# Nanobody mutations at a strand of a Pseudomonas syringae oxidoreductase

A phenylalanine on a β-strand marked the middle of this site, offering a binder both backbone hydrogen bonds and an aromatic ring. It belonged to the target, an FAD/NAD(P)-binding oxidoreductase from Pseudomonas syringae, whose sequence here may cover only one domain. The binder was a 122-residue nanobody. All structures and binding effects described here were computed, not measured.

Target sequence: MDRFVDGRDLWLLSTGTGVAPFLSILQDFEVWEKFERVILVYSVRESRELAYQQLIAELMQREYLAEYADKFLFLATVTREQHPGALNGRITQLIENGELERAAGIALTPEHSRVMLCGNPQMIDDTRAILKQREMRLSLSRKPGQVAVETYW

Starting nanobody: QVQLVETGGGLVQAGGSLRLSCAASGNIFSIKKAGWYRQAPGKQRELVAAILGINLIVYADSVQGRFTISRDNAKNAVYLQMNSLTPEDTAVYFCNANITTREDPFDLRRYWGQGTQVTVSS

Modelled complex:
């Protein structure tokens, strides 16, 4: 979490298996101590791909995380079909049209919002571009910002 | 001002059922998440069940399979159906919800009810 300028809300934006590194972050007490809100966005193409939803539920019911559960918000989006209780659209579309912010009840602003991205490289590139238009810039090792990328090797 | 009011608590025999209701009132735009917590005498407050966002529901291990959380967005209400109650379920049950108001639809805030007593006798 030292990658960011101090902020209030942490958004974890993921596609597919890119959600997996964020499950490790949710187990680290530092994230819950530094942020008033943690919003996990989990995007998949089809409803059958929501494989991590049960694991997220199991993680958040653990006793030592229960005191932080009221800081946690989970949002799912399914891009290629309607799914009850999920958003419909790509993460970038939902940011541009305001639906992601409306679903969360939390504005995405450079003052309060810190964003981690993990998953599809096209989602990462497109989302970085959109956030840059909101004056939210990639964090660098010597220049903390509002956006960080979590990548697989 | 937003208020959460719990109803449906009371005295019930072991093996019985109760349905708790939590009604939100005020200038409510949207309830984004909600949950039930409980506190027994001499114990810390613990999570019982929560809706953590769109379609993510969690339960404490001790209530899994016996309790069901649900919501009615049209009524701004959250429910806890409690079946197969045991004396260990005796506690004050608190509703929690995260709500935006029509005045500040992007300023999500946390609210707690005053609690309702549930007593399960053997």
């Amino acid at each position: 979490m030292d990658r960011f300028v101090d902020g209030r809300d942490l958004w974890l934006l993921s596609t597919g298996t890119g959600v997996a590194p964020f499950l490790s972050i949710l187990q680290d007490f530092e994230v819950w101590e530094k942020f008033e809100r943690v919003i996990l966005v989990y995007s998949v193409r089809e409803s059958r791909e929501l494989a991590y939803q049960q694991l997220i539920a199991e993680l958040m019911q653990r006793e030592y995380l229960a005191e932080y559960a009221d800081k946690f918000l989970f949002l799912a989006t399914v891009t290629r079909e309607q799914h009850p209780g999920a958003l419909n659209g790509r993460i970038t579309q939902l940011i541009e049209n305001g639906e992601l912010e409306r679903a969360a009840g939390i504005a995405l602003t450079p003052e309060h919002s810190r964003v981690m991205l993990c998953g599809n490289p096209q989602m990462i590139d497109d989302t970085r571009a959109i956030l840059k238009q909101r004056e939210m810039r990639l964090s660098l090792s010597r220049k903390p910002g509002q956006v960080a990328v979590e990548t697989y090797w | 001002q937003v208020q959460l009011v719990e109803t449906g608590g009371g005295l019930v025999q072991a093996g019985g059922s109760l349905r708790l209701s939590c009604a939100a009132s005020g200038n409510i735009f949207s309830i984004k998440k909600a949950g039930w917590y409980r506190q027994a005498p001499g114990k810390q407050r613990e999570l019982v069940a929560a809706i953590l966002g769109i379609n993510l529901i969690v339960y404490a291990d001790s209530v899994q399979g016996r309790f069901t959380i649900s919501r009615d967005n049209a009524k701004n209400a959250v429910y806890l159906q409690m079946n197969s109650l045991t004396p260990e379920d005796t506690a004050v049950y608190f509703c929690n919800a995260n709500i935006t108001t029509r005045e500040d639809p992007f300023d999500l805030r946390r609210y707690w009810g005053q609690g309702t007593q549930v007593t399960v006798s053997s």

Numbering runs sequentially along each chain and follows no antibody scheme.

In the starting model, the backbones of binder Leu52 and Ile54 in CDR2 paired with target Phe74, while binder Leu56 and Val58 leaned against the helix carrying target Ala57. From CDR1, Lys33 reached the backbone of target Ala69, Asp70 and Phe72. CDR3 covered target Arg37 and the stretch from Glu101 to Ile106. This design was the first reference, meaning the best design so far, on which each trial was built and against which it was judged.

## Trial 1: V58W/P105I

V58W/P105I was predicted to strengthen binding. In CDR2, Val58 had touched only target Ala57, whereas the larger tryptophan spread across Met60, Gln61 and Ala66 and hydrogen-bonded to the Met60 backbone. In CDR3, Pro105 had grazed target Gly105, and its isoleucine replacement rested against Arg102. Either mutation could have helped by burying more nonpolar surface. Both were carried into the new reference.

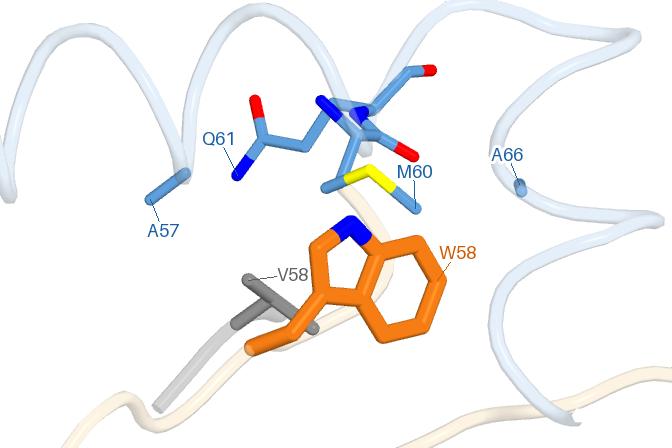
V58W, with the old side chain in gray, the new one in orange and target Ala57, Met60, Gln61 and Ala66 in blue. Dashes in these pictures mark polar contacts in a single prediction; the description keeps to bonds found in a majority of the models.

## Trial 2: K32H

K32H, in CDR1, weakened predicted binding and was dropped. Lysine had hydrogen-bonded to the backbone of target Arg102; histidine bonded to that of Ala103 and shifted toward Gly105. Binder Asn55 also lost its bond to target Gln53. A positive charge may suit the carbonyls at this helix end better than a mostly neutral ring does.

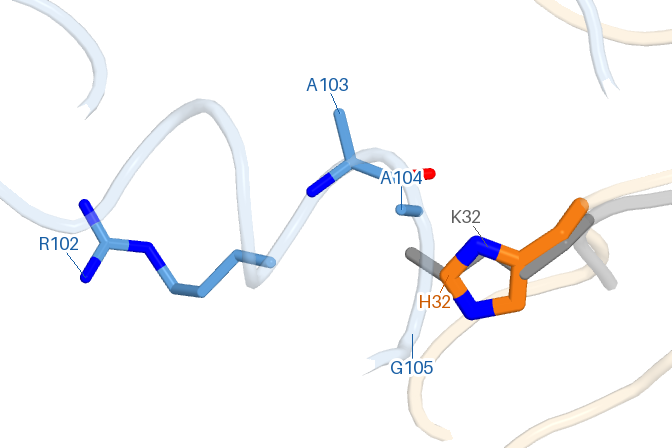
K32H beside target Arg102, Ala103, Ala104 and Gly105.

## Trial 3: K33D/I54T/Y59H

With K33D/I54T/Y59H, modelled binding weakened greatly, so the reference stood. Binder Asp33 could not replace lysine's bonds to the target backbone. Binder Thr54 bonded to target Gly85 but gave up isoleucine's backbone pairing with Phe74 and Ala76, and binder His59 lacked tyrosine's backbone bond to target Gln61. Disrupted strand pairing and an acid near backbone carbonyls were both plausible causes, though neither was isolated.

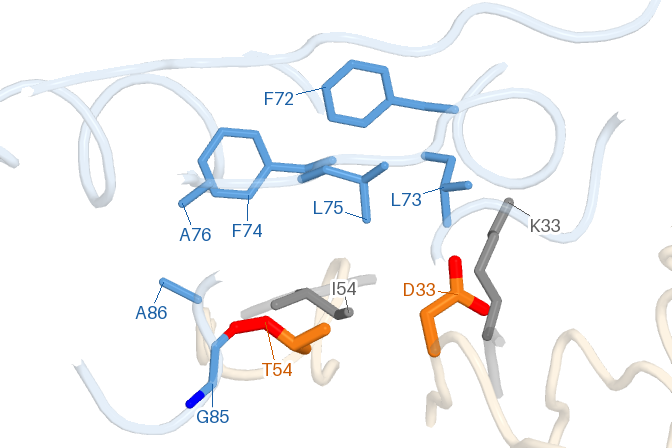
I54T and K33D with target Phe72 through Ala76, Gly85 and Ala86.

## Trial 4: N55Y/L56V/L108E

N55Y/L56V/L108E was predicted to weaken binding sharply and was discarded. The variant could not be placed reliably, leaving its contacts unknown. In the reference, CDR2's Asn55 had bonded to target Gln53, and its neighbor Leu56 had nestled among target Ile56, Ala57 and Phe74. CDR3's Leu108 had lain against target Arg37 and Ile106. Replacing both leucines may have loosened separate parts of the interface at once.

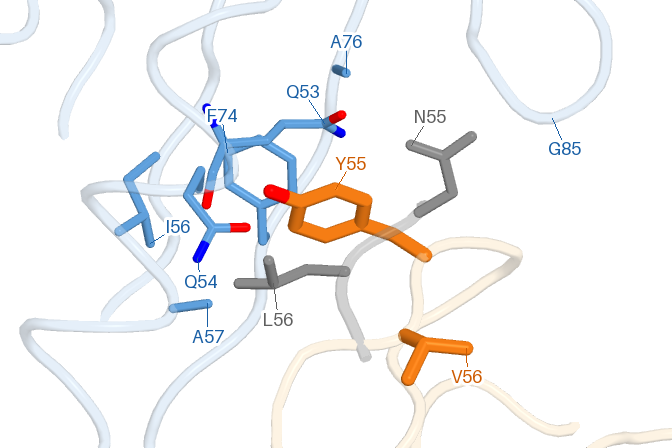
N55Y and L56V laid onto the earlier design's pose, near target Gln53, Ile56, Ala57, Phe74 and Gly85.

## Trial 5: W58Q

On its own, W58Q greatly weakened predicted binding, and tryptophan stayed. Glutamine preserved the hydrogen bond to the target Met60 backbone and still touched Gln61, but lost the ring's packing against Met60 and Ala66. The backbone pairing of CDR2 with target Phe74 also disappeared. This suggested that nonpolar coverage mattered more at binder position 58 than the hydrogen bond did.

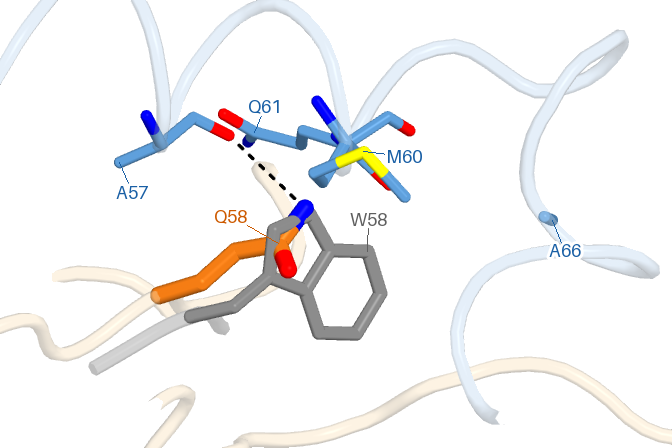
W58Q among target Ala57, Met60, Gln61 and Ala66.

## Trial 6: G53N/F106L/L108M

G53N/F106L/L108M left computed binding much weaker and was not kept. In CDR3, Leu106 retained phenylalanine's target partners, Glu101, Arg102 and Ala107, while Met108 stayed against target Arg37 and Ile106 but lost a backbone bond to Arg37. In CDR2, Asn53 bonded to the target Phe74 backbone, which binder Leu52 and Ile54 released. A side chain in place of glycine may have distorted the strand pairing, although the CDR3 mutations could have contributed.

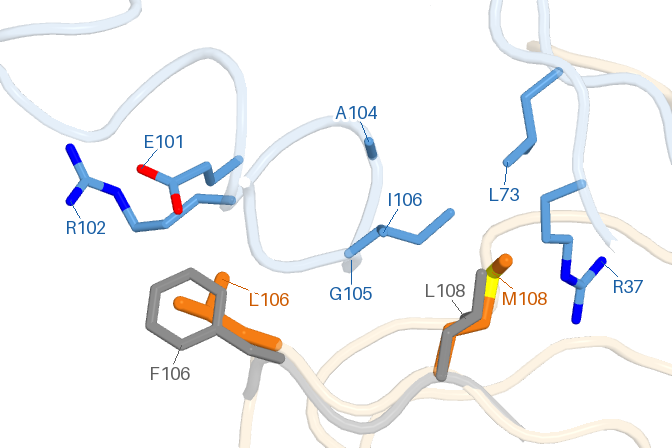
F106L and L108M with target Arg37, Leu73, Glu101, Arg102, Gly105 and Ile106.

## Trial 7: K33S

K33S was predicted to strengthen binding and entered the reference. Serine surrendered lysine's bonds to the backbone of target Ala69, Asp70 and Phe72 and only brushed Leu73. Elsewhere, binder Phe29 met target Arg102, binder Leu47 met target Ala66, and binder Lys32 gained a bond to target Ala103. The local contacts did not explain the gain. Perhaps confining a long, charged side chain away from water had cost more than its bonds repaid.

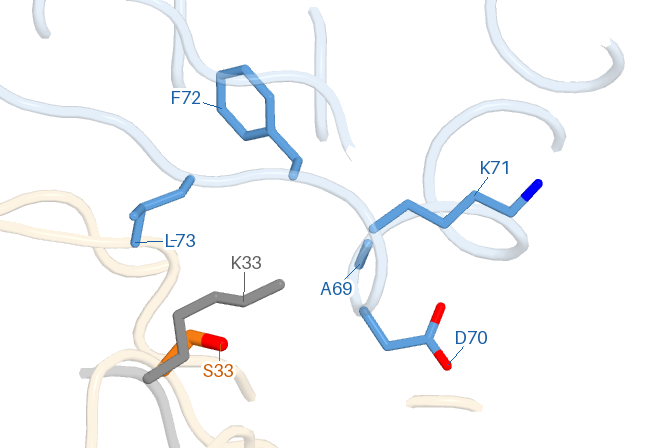
K33S facing target Ala69 through Leu73.

## Trial 8: F106K/D107T

Predicted binding weakened severely with F106K/D107T, and neither CDR3 mutation was retained. Binder Phe106 had lain against target Glu101, Ile106 and Ala107, while binder Asp107 had scarcely reached target Gly105. No dependable bound arrangement emerged for the variant. Loss of the aromatic ring was a reasonable suspect, but the aspartate might also have supported the loop's shape.

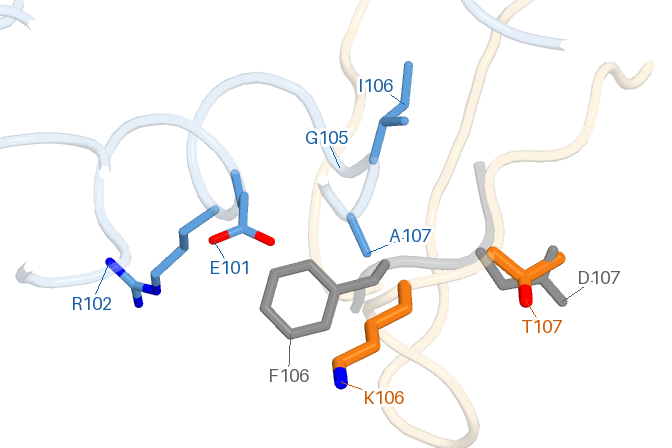
F106K and D107T superimposed on the earlier design's pose, beside target Glu101, Arg102 and Gly105 through Ala107.

## Trial 9: I54V/R110G

I54V/R110G left predicted binding about the same, and the reference was unchanged. Binder Val54 touched target Gly85 as isoleucine had. In CDR3, glycine removed Arg110's salt bridge with target Asp70, but also removed a positive charge close to target Arg37. These effects may have offset one another, possibly helped by a new salt bridge between binder Asp61 and target Arg62.

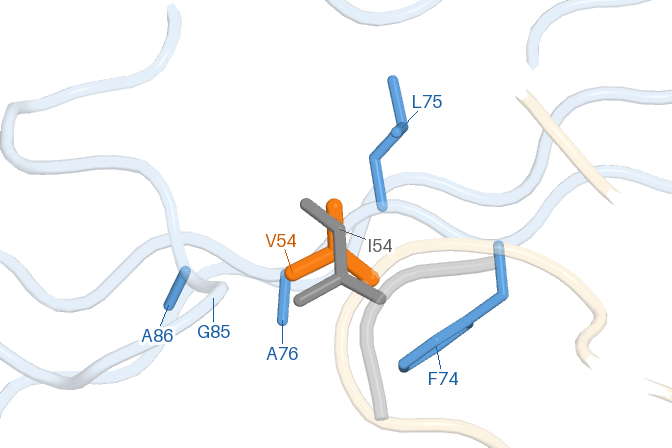
I54V near target Phe74, Leu75, Ala76, Gly85 and Ala86.

## Trial 10: K32Q/W58V

K32Q/W58V made little difference to modelled binding and was not adopted. Binder Gln32 lost lysine's bonds to the backbone of target Arg102 and Ala103, lying instead against Leu73 and Ala104. Binder Val58 touched target Ala57 and Gln61 without tryptophan's reach to Met60 and Ala66. The CDR2 backbone gained bonds to target Gln53 and Gln61. Set beside W58Q, this suggested that a small side chain could serve at position 58 if it was nonpolar.

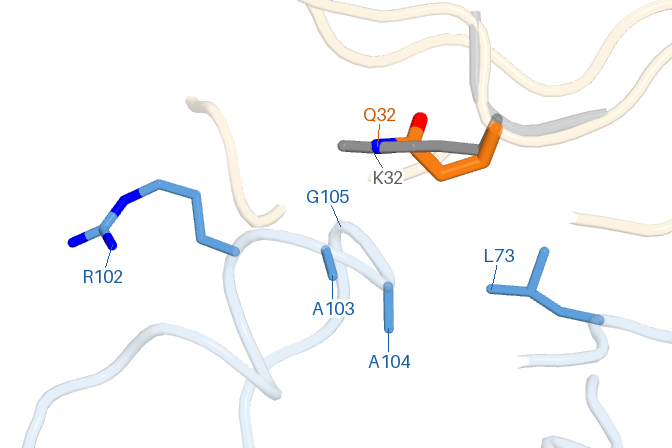
K32Q with target Leu73 and Arg102 through Gly105.

## Trial 11: K32H/W58I/N96L

Together, K32H/W58I/N96L strengthened predicted binding, giving a new reference. Binder His32 kept the bond to the target Ala103 backbone and lost the one to Arg102. Binder Ile58 gave up tryptophan's hydrogen bond but covered target Ala57, Met60 and Gln61. In CDR3, Leu96 settled against target Asp70, which asparagine had hardly reached.

Because K32H alone had been unfavorable in an earlier reference, better packing at positions 58 or 96 was the likelier explanation. No single mutation could be credited, however.

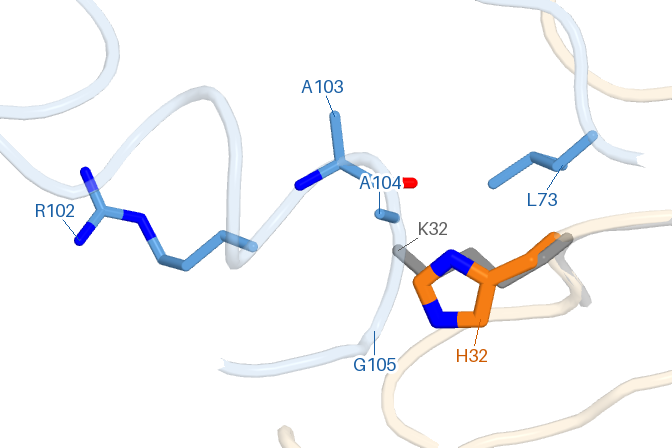
K32H alongside target Leu73, Arg102, Ala103, Ala104 and Gly105.

## Trial 12: L108I

Computed binding was essentially unchanged by L108I, so leucine remained. Isoleucine kept the contact with target Ile106 and exchanged the one with Arg37 for packing and a backbone bond at Gly105. The two aliphatic shapes appeared to serve about equally well.

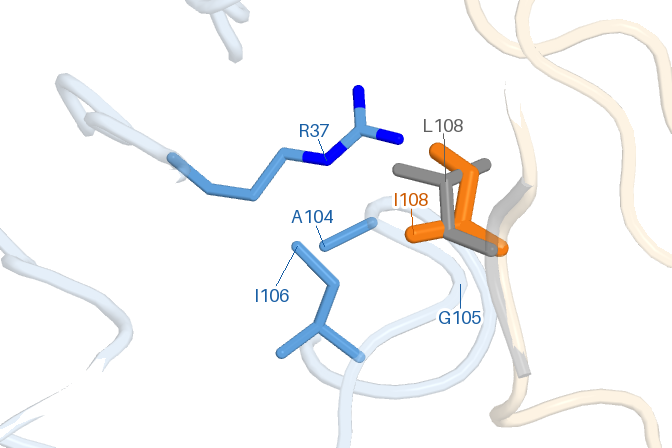
L108I next to target Arg37, Ala104, Gly105 and Ile106.

## Trial 13: G53D/I54V/L108A

G53D/I54V/L108A was predicted to weaken binding substantially and was set aside. Binder Asp53 pressed against target Phe74, and binder Leu52 lost its backbone bond there, echoing the variant containing G53N. Binder Val54 no longer reached target Leu75. Binder Ala108 gained backbone bonds to target Arg37 and Gly105 but lacked leucine's packing against Arg37 and Ile106. Since I54V had been tolerated in another combination, crowding at position 53 or lost bulk at 108 seemed the more probable cause.

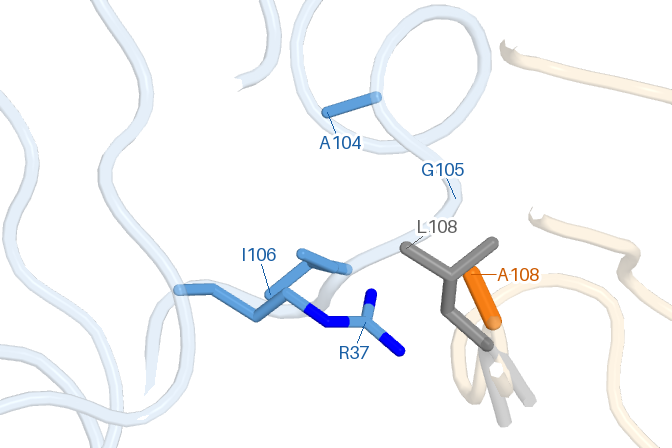
L108A with target Arg37 and Ala104 through Ile106.

## Trial 14: N55G/I105P/F106Y

For N55G/I105P/F106Y, the prediction was far weaker binding, and the reference held. The variant's position on the target was too uncertain to assign contacts. The mutations removed the side chain of binder Asn55 from beside target Pro84 and Gly85, returned proline where binder Ile105 had met target Arg102, and added a hydroxyl to the ring that had faced target Glu101. A looser CDR2 or a reshaped CDR3 could have been responsible.

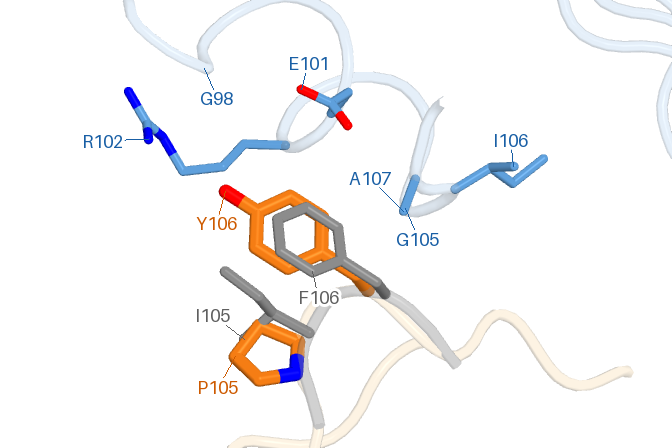
F106Y and I105P laid onto the earlier design's pose, near target Gly98, Glu101, Arg102 and Ala107.

## Trial 15: N55L/L108V

N55L/L108V had no clear effect on predicted binding and was not carried forward. Binder Leu55 traded asparagine's hydrogen bonds with target Gln53 and Pro84 for contact with Ala76 and His83. Binder Val108, like isoleucine before it, left target Arg37, held Ile106 and bonded to the Gly105 backbone. The new contacts apparently made up for those lost.

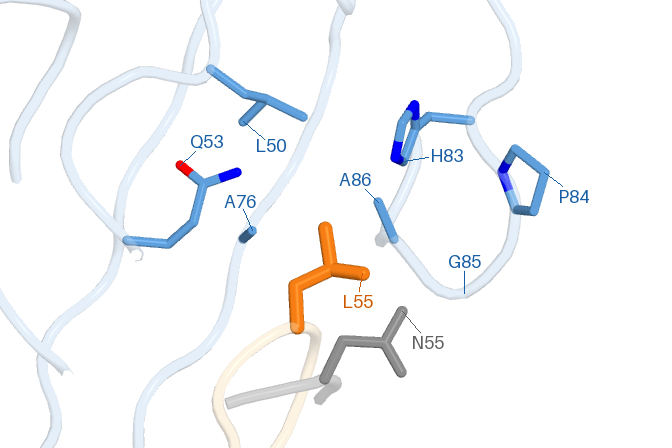
N55L among target Gln53, Ala76, His83, Pro84 and Gly85.

## The resulting design and the target's preferences

The best design came from trial 11 and differed from the start by K32H/K33S/V58I/N96L/P105I. It was predicted to bind far better than the starting nanobody, and its interface was modelled with confidence.

Final nanobody: QVQLVETGGGLVQAGGSLRLSCAASGNIFSIHSAGWYRQAPGKQRELVAAILGINLIIYADSVQGRFTISRDNAKNAVYLQMNSLTPEDTAVYFCLANITTREDIFDLRRYWGQGTQVTVSS

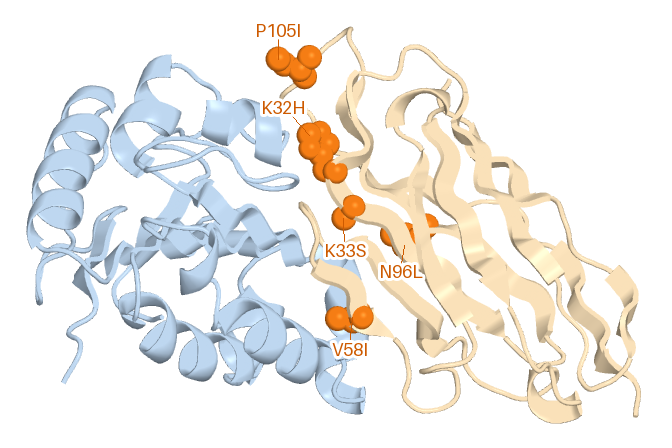
The whole final complex, with the target in pale blue, the binder in pale orange and side chains that differ from the start as orange spheres.

The predictions favored a CDR2 lying closely along target Phe74, with binder Leu52 supplying backbone pairing and binder Leu56 covering the ring and the adjacent helix. Glycine was the safest choice at binder position 53, although its replacements were tested only in combinations. Facing target Ala57, Met60 and Gln61, binder position 58 favored a nonpolar side chain such as isoleucine or tryptophan, and fared much worse with glutamine.

In CDR1, the models preferred a small, neutral serine to lysine at position 33, despite lysine's hydrogen bonds. Histidine at position 32 was never shown to help by itself.

In CDR3, the favored design presented nonpolar side chains: Leu96 toward target Asp70, Ile105 and Phe106 toward the helix end at target Arg102, and Leu108 toward target Ile106. Isoleucine or valine also served at binder position 108, and binder positions 54, 55 and 110 tolerated some change in combinations.

Beyond glutamine at binder position 58, the predictions argued more tentatively, from combined mutations, against replacing binder Phe106, shrinking position 108 to alanine, or placing acids at positions 33, 53 or 108.